User: The target is an RNA-binding S4 domain-containing protein: MEKIYLRDDYIKLGQALKAAGLVESGVDAKFVIQDGLVKVNGQIEMQRGKKLHHGDILEFEGNQIEIVSGS

The starting nanobody is: AVQLQASGGGFVQPGGSLRLSCAASGFTVSTYSMGWFRQAPGKEREFVSAIIAGSVITYYADSVKGRFTISRDNSKNTVYLQMNSLRAEDTATYYCARDDPDLNVFISQKGAKYVWGQGTQVTVSS

Structure prediction before any mutation:
């Protein structure tokens, strides 16, 4: 499973999608999230600003990505 | 030009140690998240370790935790991978990589915007 390793305690959902290369820009992240195409921990997430923490899993277009933090 | 030069590979017996170096030119290593990946023949390239931009925070694949240590020497613009207690399954070509500076994160498997160094071969065999 692909992972995003954080400097801080969290990353916002829109930032995570961009970091993973699943969208090209923050505007694209906003559109796919608002269309209900993104899941966090198995549930559709509609907020681009949703904070993802260690152990959270995002899913988009068949890709699963785990958030990893050292804290 | 942005370039990464990996070196320090070699032949070593099980239980041995090696130190890999990744010398950077064209950018400052402390401002980017830097990582090590490895690829054994017939396998996909896999994440080994990362050190996060602007910090001393490090991450390791489970298979190398406690045995490998990533570090950065800003005065030499170089990232290191100290590999201890080497095993036959550590045999691979090792690559260093630079990630995107804007996100202060590191992604474990791939990124379209990574800058890759040439690989250095590590062979662990009795």
């Amino acid at each position: 499973m692909e992972k995003i390793y954080l400097r801080d305690d969290y990353i916002k959902l829109g930032q995570a999608l961009k970091a993973a290369g699943l969208v090209e820009s923050g505007v694209d992240a906003k559109f796919v999230i608002q269309d209900g195409l993104v899941k966090v921990n198995g549930q559709i997430e509609m907020q681009r600003g949703k904070k993802l923490h260690h152990g959270d899993i995002l899913e988009f277009e068949g890709n699963q990505i785990e958030i990893v933090s050292g804290s | 030009a942005v370039q990464l030069q990996a070196s320090g590979g070699g032949f070593v017996q099980p239980g041995g140690s090696l130190r890999l170096s990744c010398a950077a030119s064209g950018f400052t290593v402390s401002t980017y998240s830097m990582g090590w990946f490895r690829q054994a023949p017939g396998k996909e390239r896999e994440f080994v370790s990362a050190i996060i931009a602007g910090s001393v925070i490090t991450y390791y694949a489970d298979s190398v935790k406690g045995r490998f240590t990533i570090s950065r020497d800003n005065s030499k613009n170089t990232v290191y991978l100290q590999m201890n207690s080497l095993r036959a399954e550590d045999t691979a070509t090792y690559y260093c990589a630079r990630d995107d500076p804007d996100l202060n994160v590191f992604i474990s498997q791939k990124g379209a915007k990574y800058v890759w160094g040439q690989g250095t071969q590590v062979t662990v065999s009795s």

How does it sit?

Advisor: Every structure and binding outcome here is predicted rather than measured. Numbering is sequential along each chain, without an antibody scheme.

CDR3 runs alongside a target strand: binder Asn104, Phe106 and Ser108 form backbone-to-backbone hydrogen bonds with target Arg7, Tyr5 and Lys3, respectively. CDR2 gathers around target Tyr5 and Arg7, and framework Phe47 also touches that tyrosine.

User: What does changing binder proline 101 to isoleucine do?

Advisor: Predicted binding is essentially unchanged. The CDR3 proline has no steady target contact, while isoleucine reaches Ala19 on a target helix, to no evident benefit. The starting design stays.

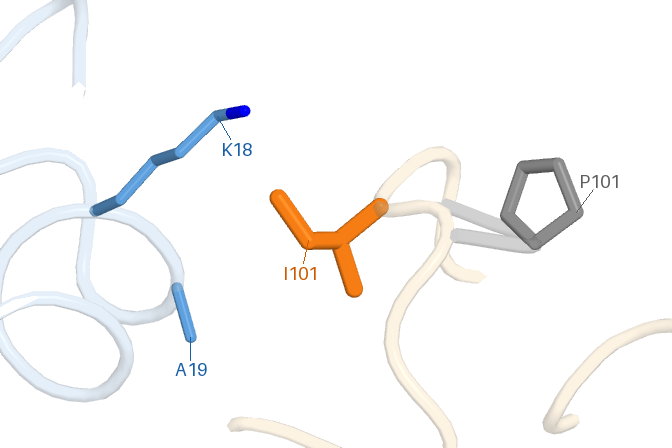
Proline 101 to isoleucine near target Lys18 and Ala19, with the old side chain gray, the new one orange and target residues blue. Here and below, any dashes link polar atoms that lie close in one sampled model; the description keeps to bonds found in a majority of the models.

User: And isoleucine 107 to valine?

Advisor: Predicted binding is improved, making this the best design so far. The shorter CDR3 side chain keeps target Glu2, Ala19 and Ala20 but leaves Ile4. It may fit more easily between strand and helix.

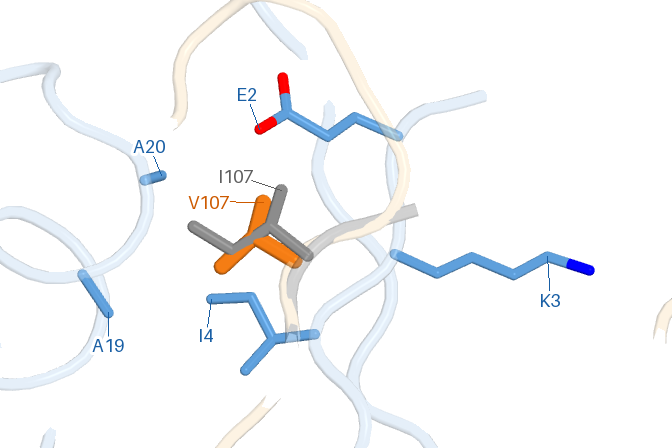
Isoleucine 107 to valine among target Glu2, Ile4, Ala19 and Ala20.

User: What about asparagine 104 to glutamine with glycine 111 to arginine?

Advisor: The pair leaves predicted binding about the same and is not kept. Gln104 adds a hydrogen bond to target Arg7. Where glycine has no steady contact, Arg111 forms a salt bridge with target Glu2, touches Leu22 and hydrogen-bonds to Asn63. Extra contacts need not bring a gain.

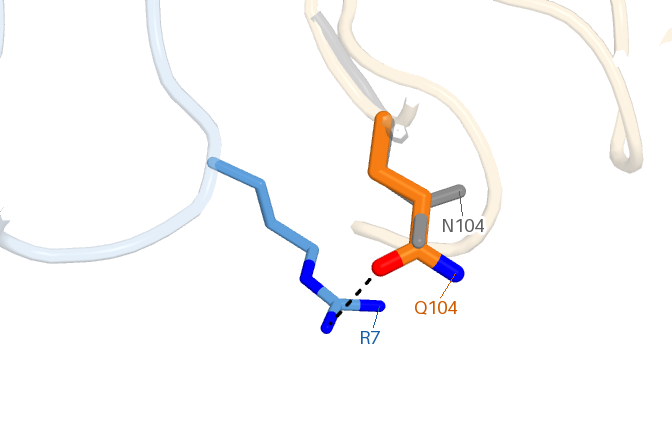
Asparagine 104 to glutamine beside target Arg7.

User: Phenylalanine 106 to aspartate?

Advisor: Predicted binding is sharply reduced, and the mutant cannot be placed reliably. Phe106 pairs with the backbone of target Tyr5. Aspartate, charged and a poor strand former, may unsettle that pairing.

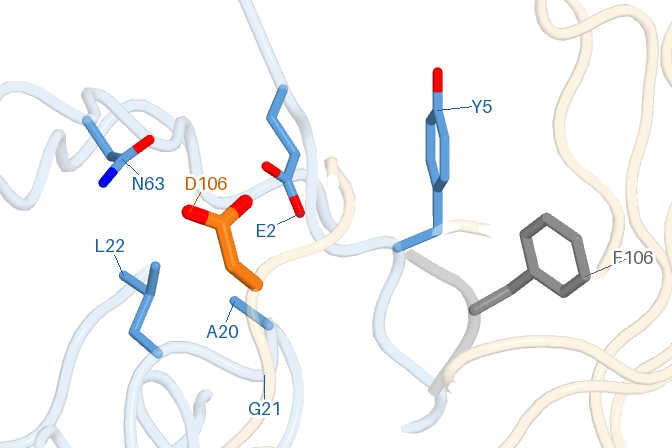
Phenylalanine 106 to aspartate, overlaid on the earlier pose, with target residues including Glu2 and Tyr5.

User: How does tyrosine 59 to isoleucine fare?

Advisor: It greatly reduces predicted binding, leaving the pose uncertain. In CDR2, Tyr59 lies against target Tyr5, Leu6, Val68 and Ser69 and hydrogen-bonds to the backbones of Leu6 and Gly70. Isoleucine lacks the ring and hydroxyl that probably sustain this network.

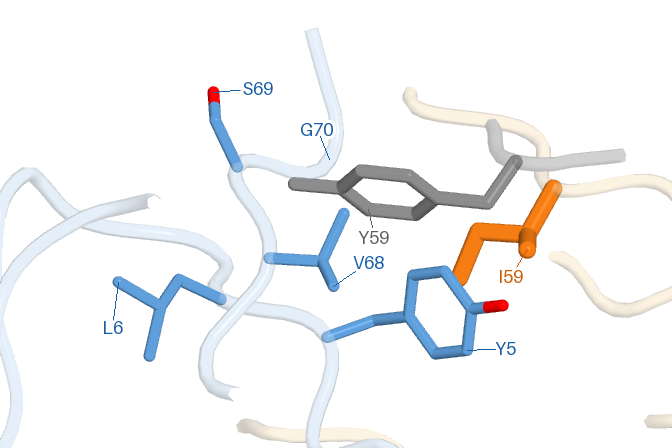
Tyrosine 59 to isoleucine near target Tyr5, Leu6 and Val68 through Gly70.

User: Phenylalanine 106 to tryptophan?

Advisor: Here predicted binding is reduced. Tryptophan keeps the backbone bond to target Tyr5 and also leans on that residue, but binder Ile52 loses its own Tyr5 contact. The larger ring may disturb neighboring packing.

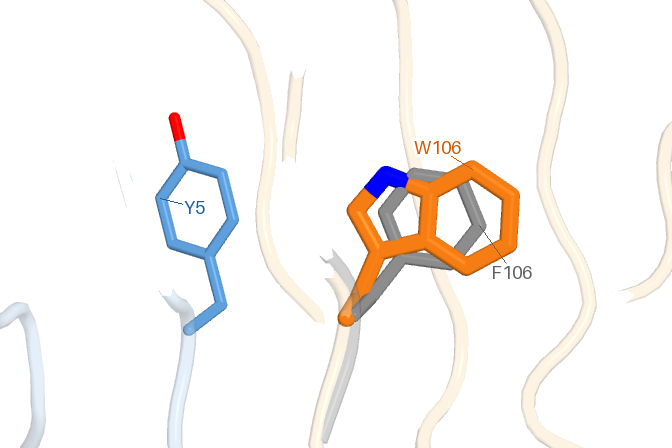
Phenylalanine 106 to tryptophan beside target Tyr5.

User: What happens with serine 108 to valine?

Advisor: Predicted binding is greatly improved, and this mutant becomes the best design so far. Valine retains backbone pairing with target Lys3 and contact with Tyr5, giving up serine's additional bond to Lys3. Binder Gln109 and Lys110 gain hydrogen bonds to target Ala20 and Glu2, respectively, although Val107 leaves Glu2. Valine favors extended backbones, so it may steady this stretch of CDR3.

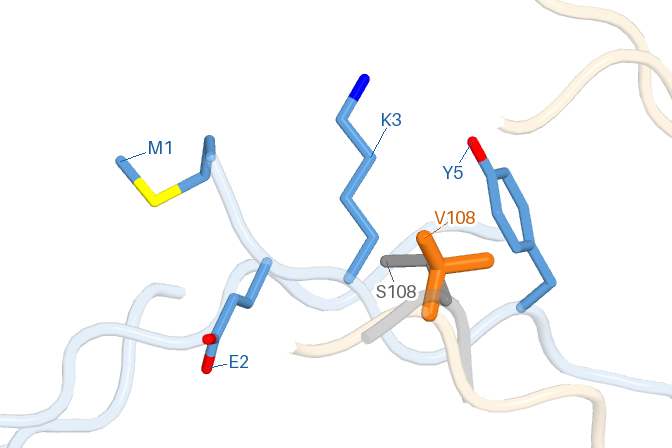
Serine 108 to valine near target Glu2, Lys3 and Tyr5.

User: Serine 55 to glycine together with phenylalanine 106 to serine?

Advisor: Predicted binding is much reduced, with no dependable pose. Ser55 normally touches target Arg7, and Phe106 pairs with target Tyr5. Losing phenylalanine is a plausible cause, given the aspartate mutant, but neither change is isolated.

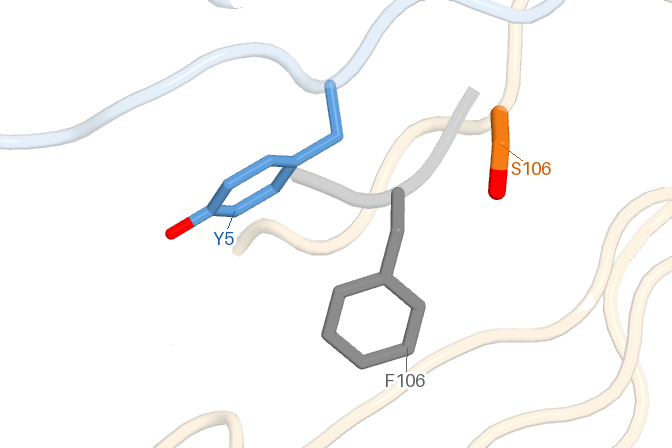
Phenylalanine 106 to serine beside target Tyr5.

User: Valine 108 to isoleucine?

Advisor: This strongly reduces predicted binding. Both residues pair with target Lys3 and touch Tyr5, so the contacts do not explain it. There may be too little room for another carbon.

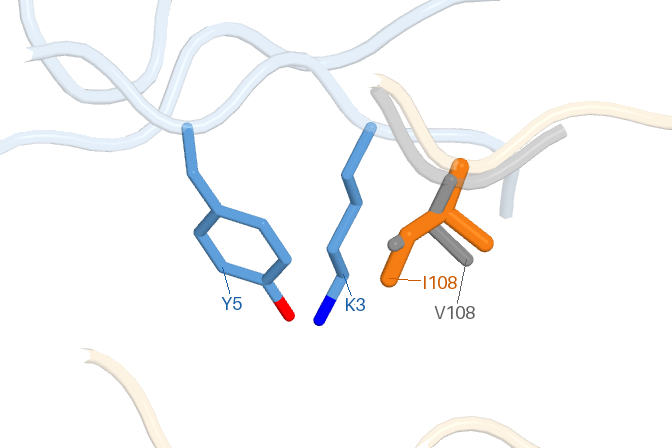
Valine 108 to isoleucine near target Lys3 and Tyr5.

User: How about isoleucine 52 to proline plus asparagine 104 to proline?

Advisor: Predicted binding is severely reduced, and no convincing complex emerges. Ile52 ordinarily rests against target Tyr5 and Arg7, while Asn104 pairs with that arginine's backbone. Proline restricts backbone shape and lacks an amide hydrogen, so either change could be responsible.

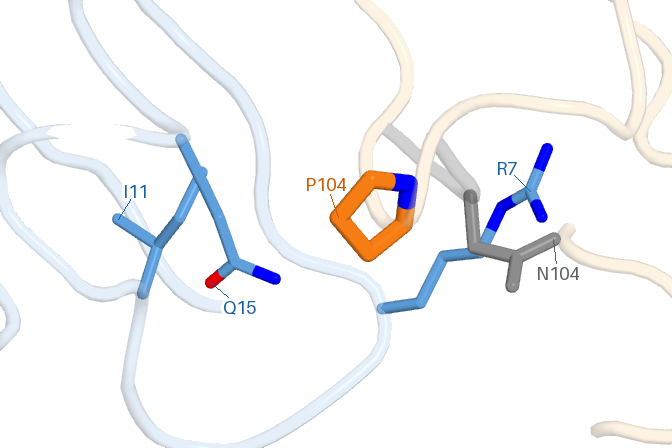
Asparagine 104 to proline near target Arg7, Ile11 and Gln15.

User: Isoleucine 52 to threonine?

Advisor: The mutant's predicted binding is reduced. Threonine keeps target Arg7 but loses Tyr5, and binder Asn104 loses its backbone bond to Arg7, though Tyr59 gains packing against target Gly70. A smaller, more polar residue probably covers the target's tyrosine less well.

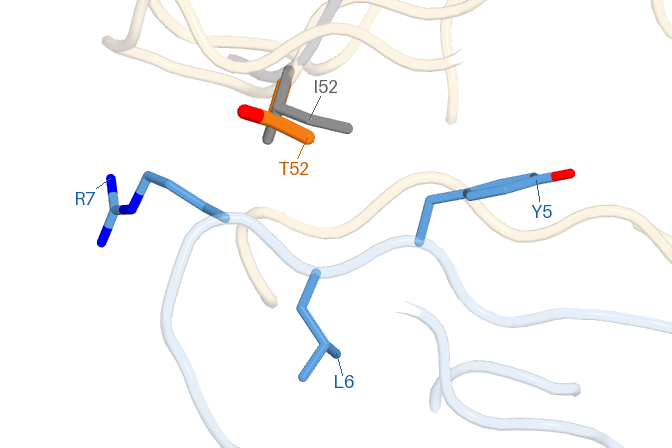
Isoleucine 52 to threonine beside target Tyr5, Leu6 and Arg7.

User: And tyrosine 59 to aspartate?

Advisor: Predicted binding is heavily reduced, with no trustworthy placement. Short, charged aspartate presumably cannot bridge target Leu6 and the Val68 to Gly70 stretch as tyrosine does. Like isoleucine, it lacks the ring's reach.

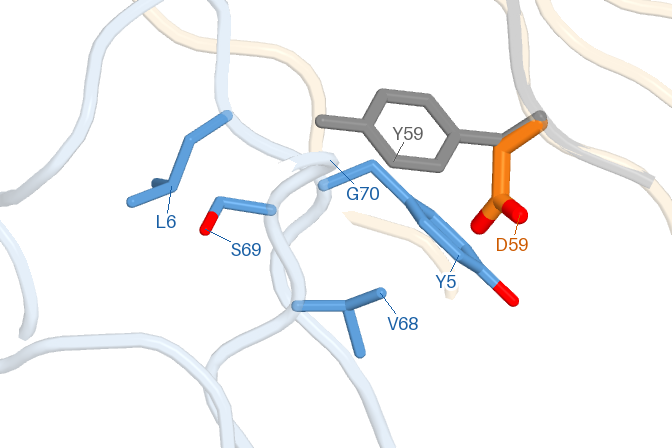
Tyrosine 59 to aspartate, overlaid on the earlier pose, near target Tyr5, Leu6 and Val68 through Gly70.

User: Glutamine 109 to serine?

Advisor: This improves predicted binding and is carried forward. Serine still touches target Glu2 and hydrogen-bonds to the backbone of Ala20, with less packing against that alanine. A shorter side chain may make the same bond while sacrificing less flexibility.

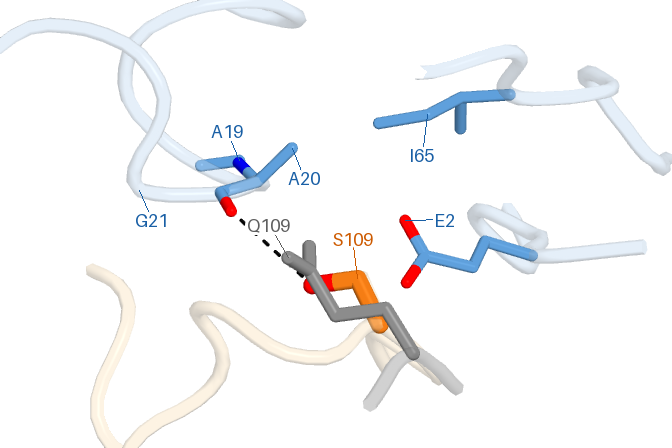
Glutamine 109 to serine near target Glu2 and Ala20.

User: What of isoleucine 57 to tyrosine with valine 105 to phenylalanine?

Advisor: Together they greatly reduce predicted binding. Position 57 still touches target Arg7. Phe105 keeps target Ile4 and Leu6 and adds Ile11 and Ala19, while binder Leu103 loses Ala19. The ring may crowd this hydrophobic patch, but the two effects cannot be separated.

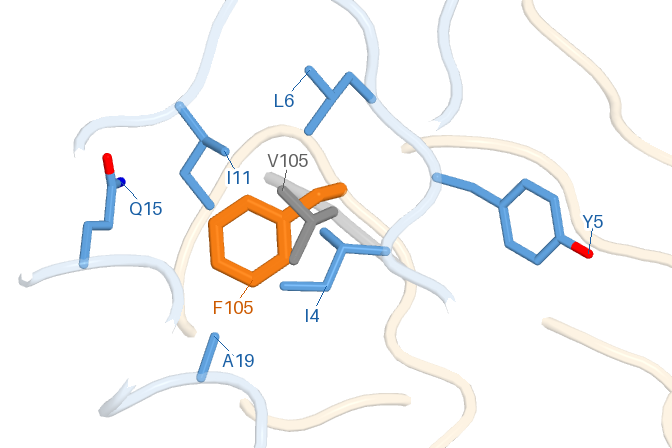
Valine 105 to phenylalanine among target Ile4, Leu6, Ile11 and Ala19.

User: Proline 101 to isoleucine combined with asparagine 104 to proline?

Advisor: Predicted binding is improved, and both changes join the best design so far. Ile101 takes over contact with target Ala19 from binder Leu103. Pro104 preserves the packing and backbone bond with target Arg7, as its carbonyl can still accept a hydrogen bond.

Ile101 alone makes little difference in the starting design, so proline may help by stiffening the loop, or the changes may cooperate. This also casts suspicion on Pro52 in the double-proline mutant.

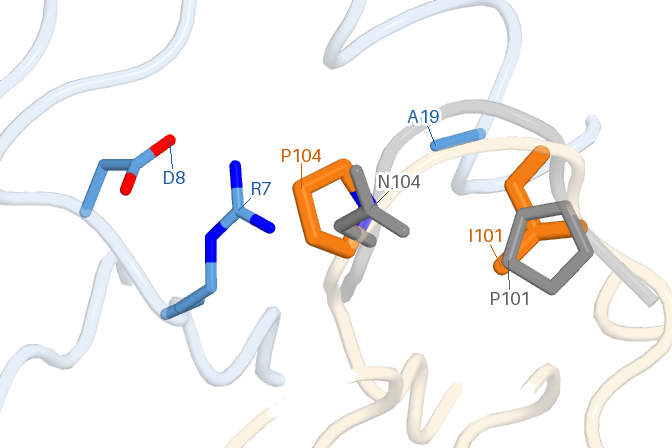
Proline 101 to isoleucine and asparagine 104 to proline near target Arg7, Asp8 and Ala19.

User: Valine 107 to tryptophan?

Advisor: Predicted binding is steeply reduced. Val107 now touches target Ile4 and Ala19; tryptophan keeps Ile4, trades Ala19 for Ala20 and hydrogen-bonds to Glu2. Binder Ser109 shifts its hydrogen bond from target Ala20 to Glu2, and Lys110 loses its bond to Glu2. The bulk probably displaces the adjoining loop.

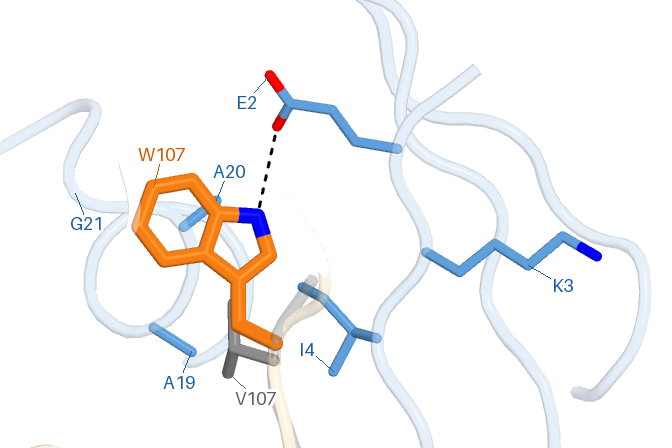
Valine 107 to tryptophan among target Glu2, Ile4, Ala19 and Ala20.

User: What does isoleucine 52 to tryptophan do?

Advisor: It leaves predicted binding far reduced and the pose unresolved. The space isoleucine occupies against target Tyr5 and Arg7 seems unable to hold a large, rigid ring.

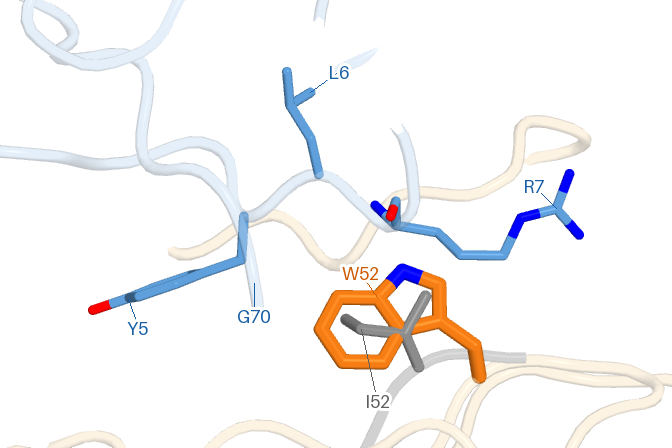
Isoleucine 52 to tryptophan near target Tyr5, Leu6, Arg7 and Gly70.

User: Serine 55 to glutamine with leucine 103 to asparagine?

Advisor: For this mutant, predicted binding is greatly reduced. Position 55 stays against target Arg7, while position 103 moves from target Gln15 to Ala19. Binder Ile52 and Ser109 lose packing against target Tyr5 and Ala20, respectively, though Lys110 gains some against Glu2. Either change might shift the fit.

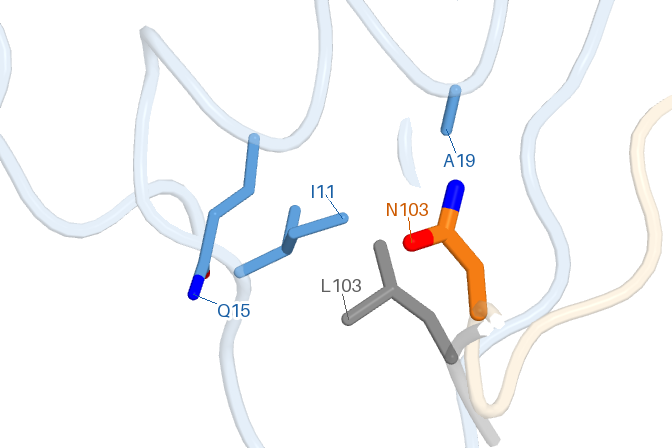
Leucine 103 to asparagine near target Ile11, Gln15 and Ala19.

User: Lysine 110 to arginine?

Advisor: Predicted binding is effectively unchanged, so lysine stays. Arginine keeps the backbone bond to target Glu2, adds packing and a salt bridge there, and hydrogen-bonds to target Asn63. The cost of shedding water may offset these polar contacts.

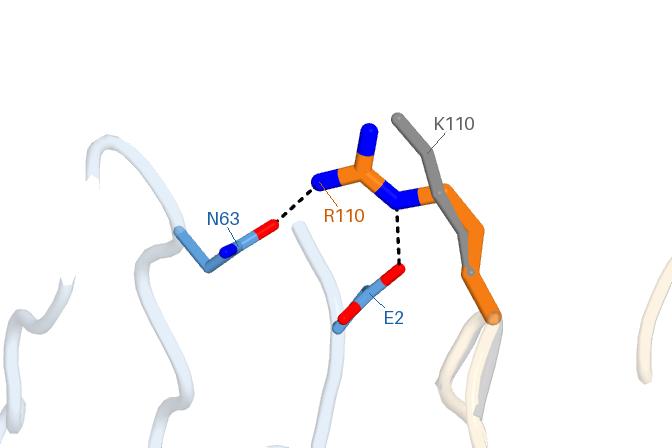
Lysine 110 to arginine beside target Glu2 and Asn63.

User: Which design is best overall?

Advisor: The one carrying Ile101, Pro104, Val107, Val108 and Ser109: AVQLQASGGGFVQPGGSLRLSCAASGFTVSTYSMGWFRQAPGKEREFVSAIIAGSVITYYADSVKGRFTISRDNSKNTVYLQMNSLRAEDTATYYCARDDIDLPVFVVSKGAKYVWGQGTQVTVSS

Its predicted binding is greatly improved over the start, and its interface is modelled with confidence.

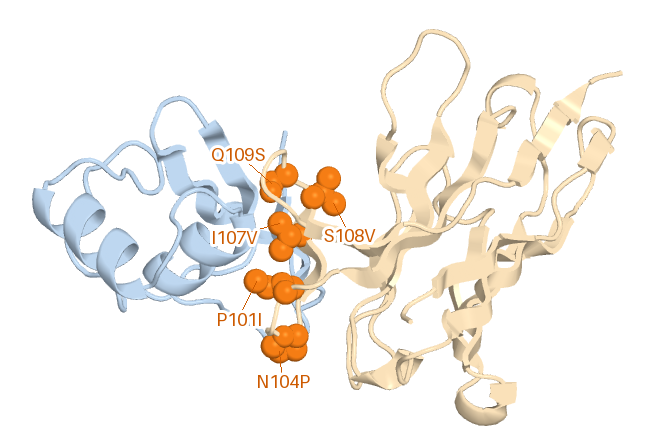
The whole final complex, with the target pale blue, the binder pale orange and side chains that differ from the start as orange spheres.

User: What does this target want from a binder?

Advisor: The predictions favor a CDR3 whose positions 104, 106 and 108 pair with the backbone of target Arg7, Tyr5 and Lys3. Along it, they prefer compact valines at 107 and 108, probably also at 105, phenylalanine at 106 and a small hydrogen-bonding serine at 109. Pro104 is favored in company with Ile101. In CDR2, they favor Tyr59 for its ring and hydroxyl, and the medium-sized, hydrophobic Ile52 against target Tyr5 and Arg7.

They argue against extra bulk at binder positions 52 and 106 to 108, threonine at 52, and aspartate at 59 or 106. Added salt bridges to target Glu2 bring no clear predicted gain, so close fit along the paired strand appears to matter most.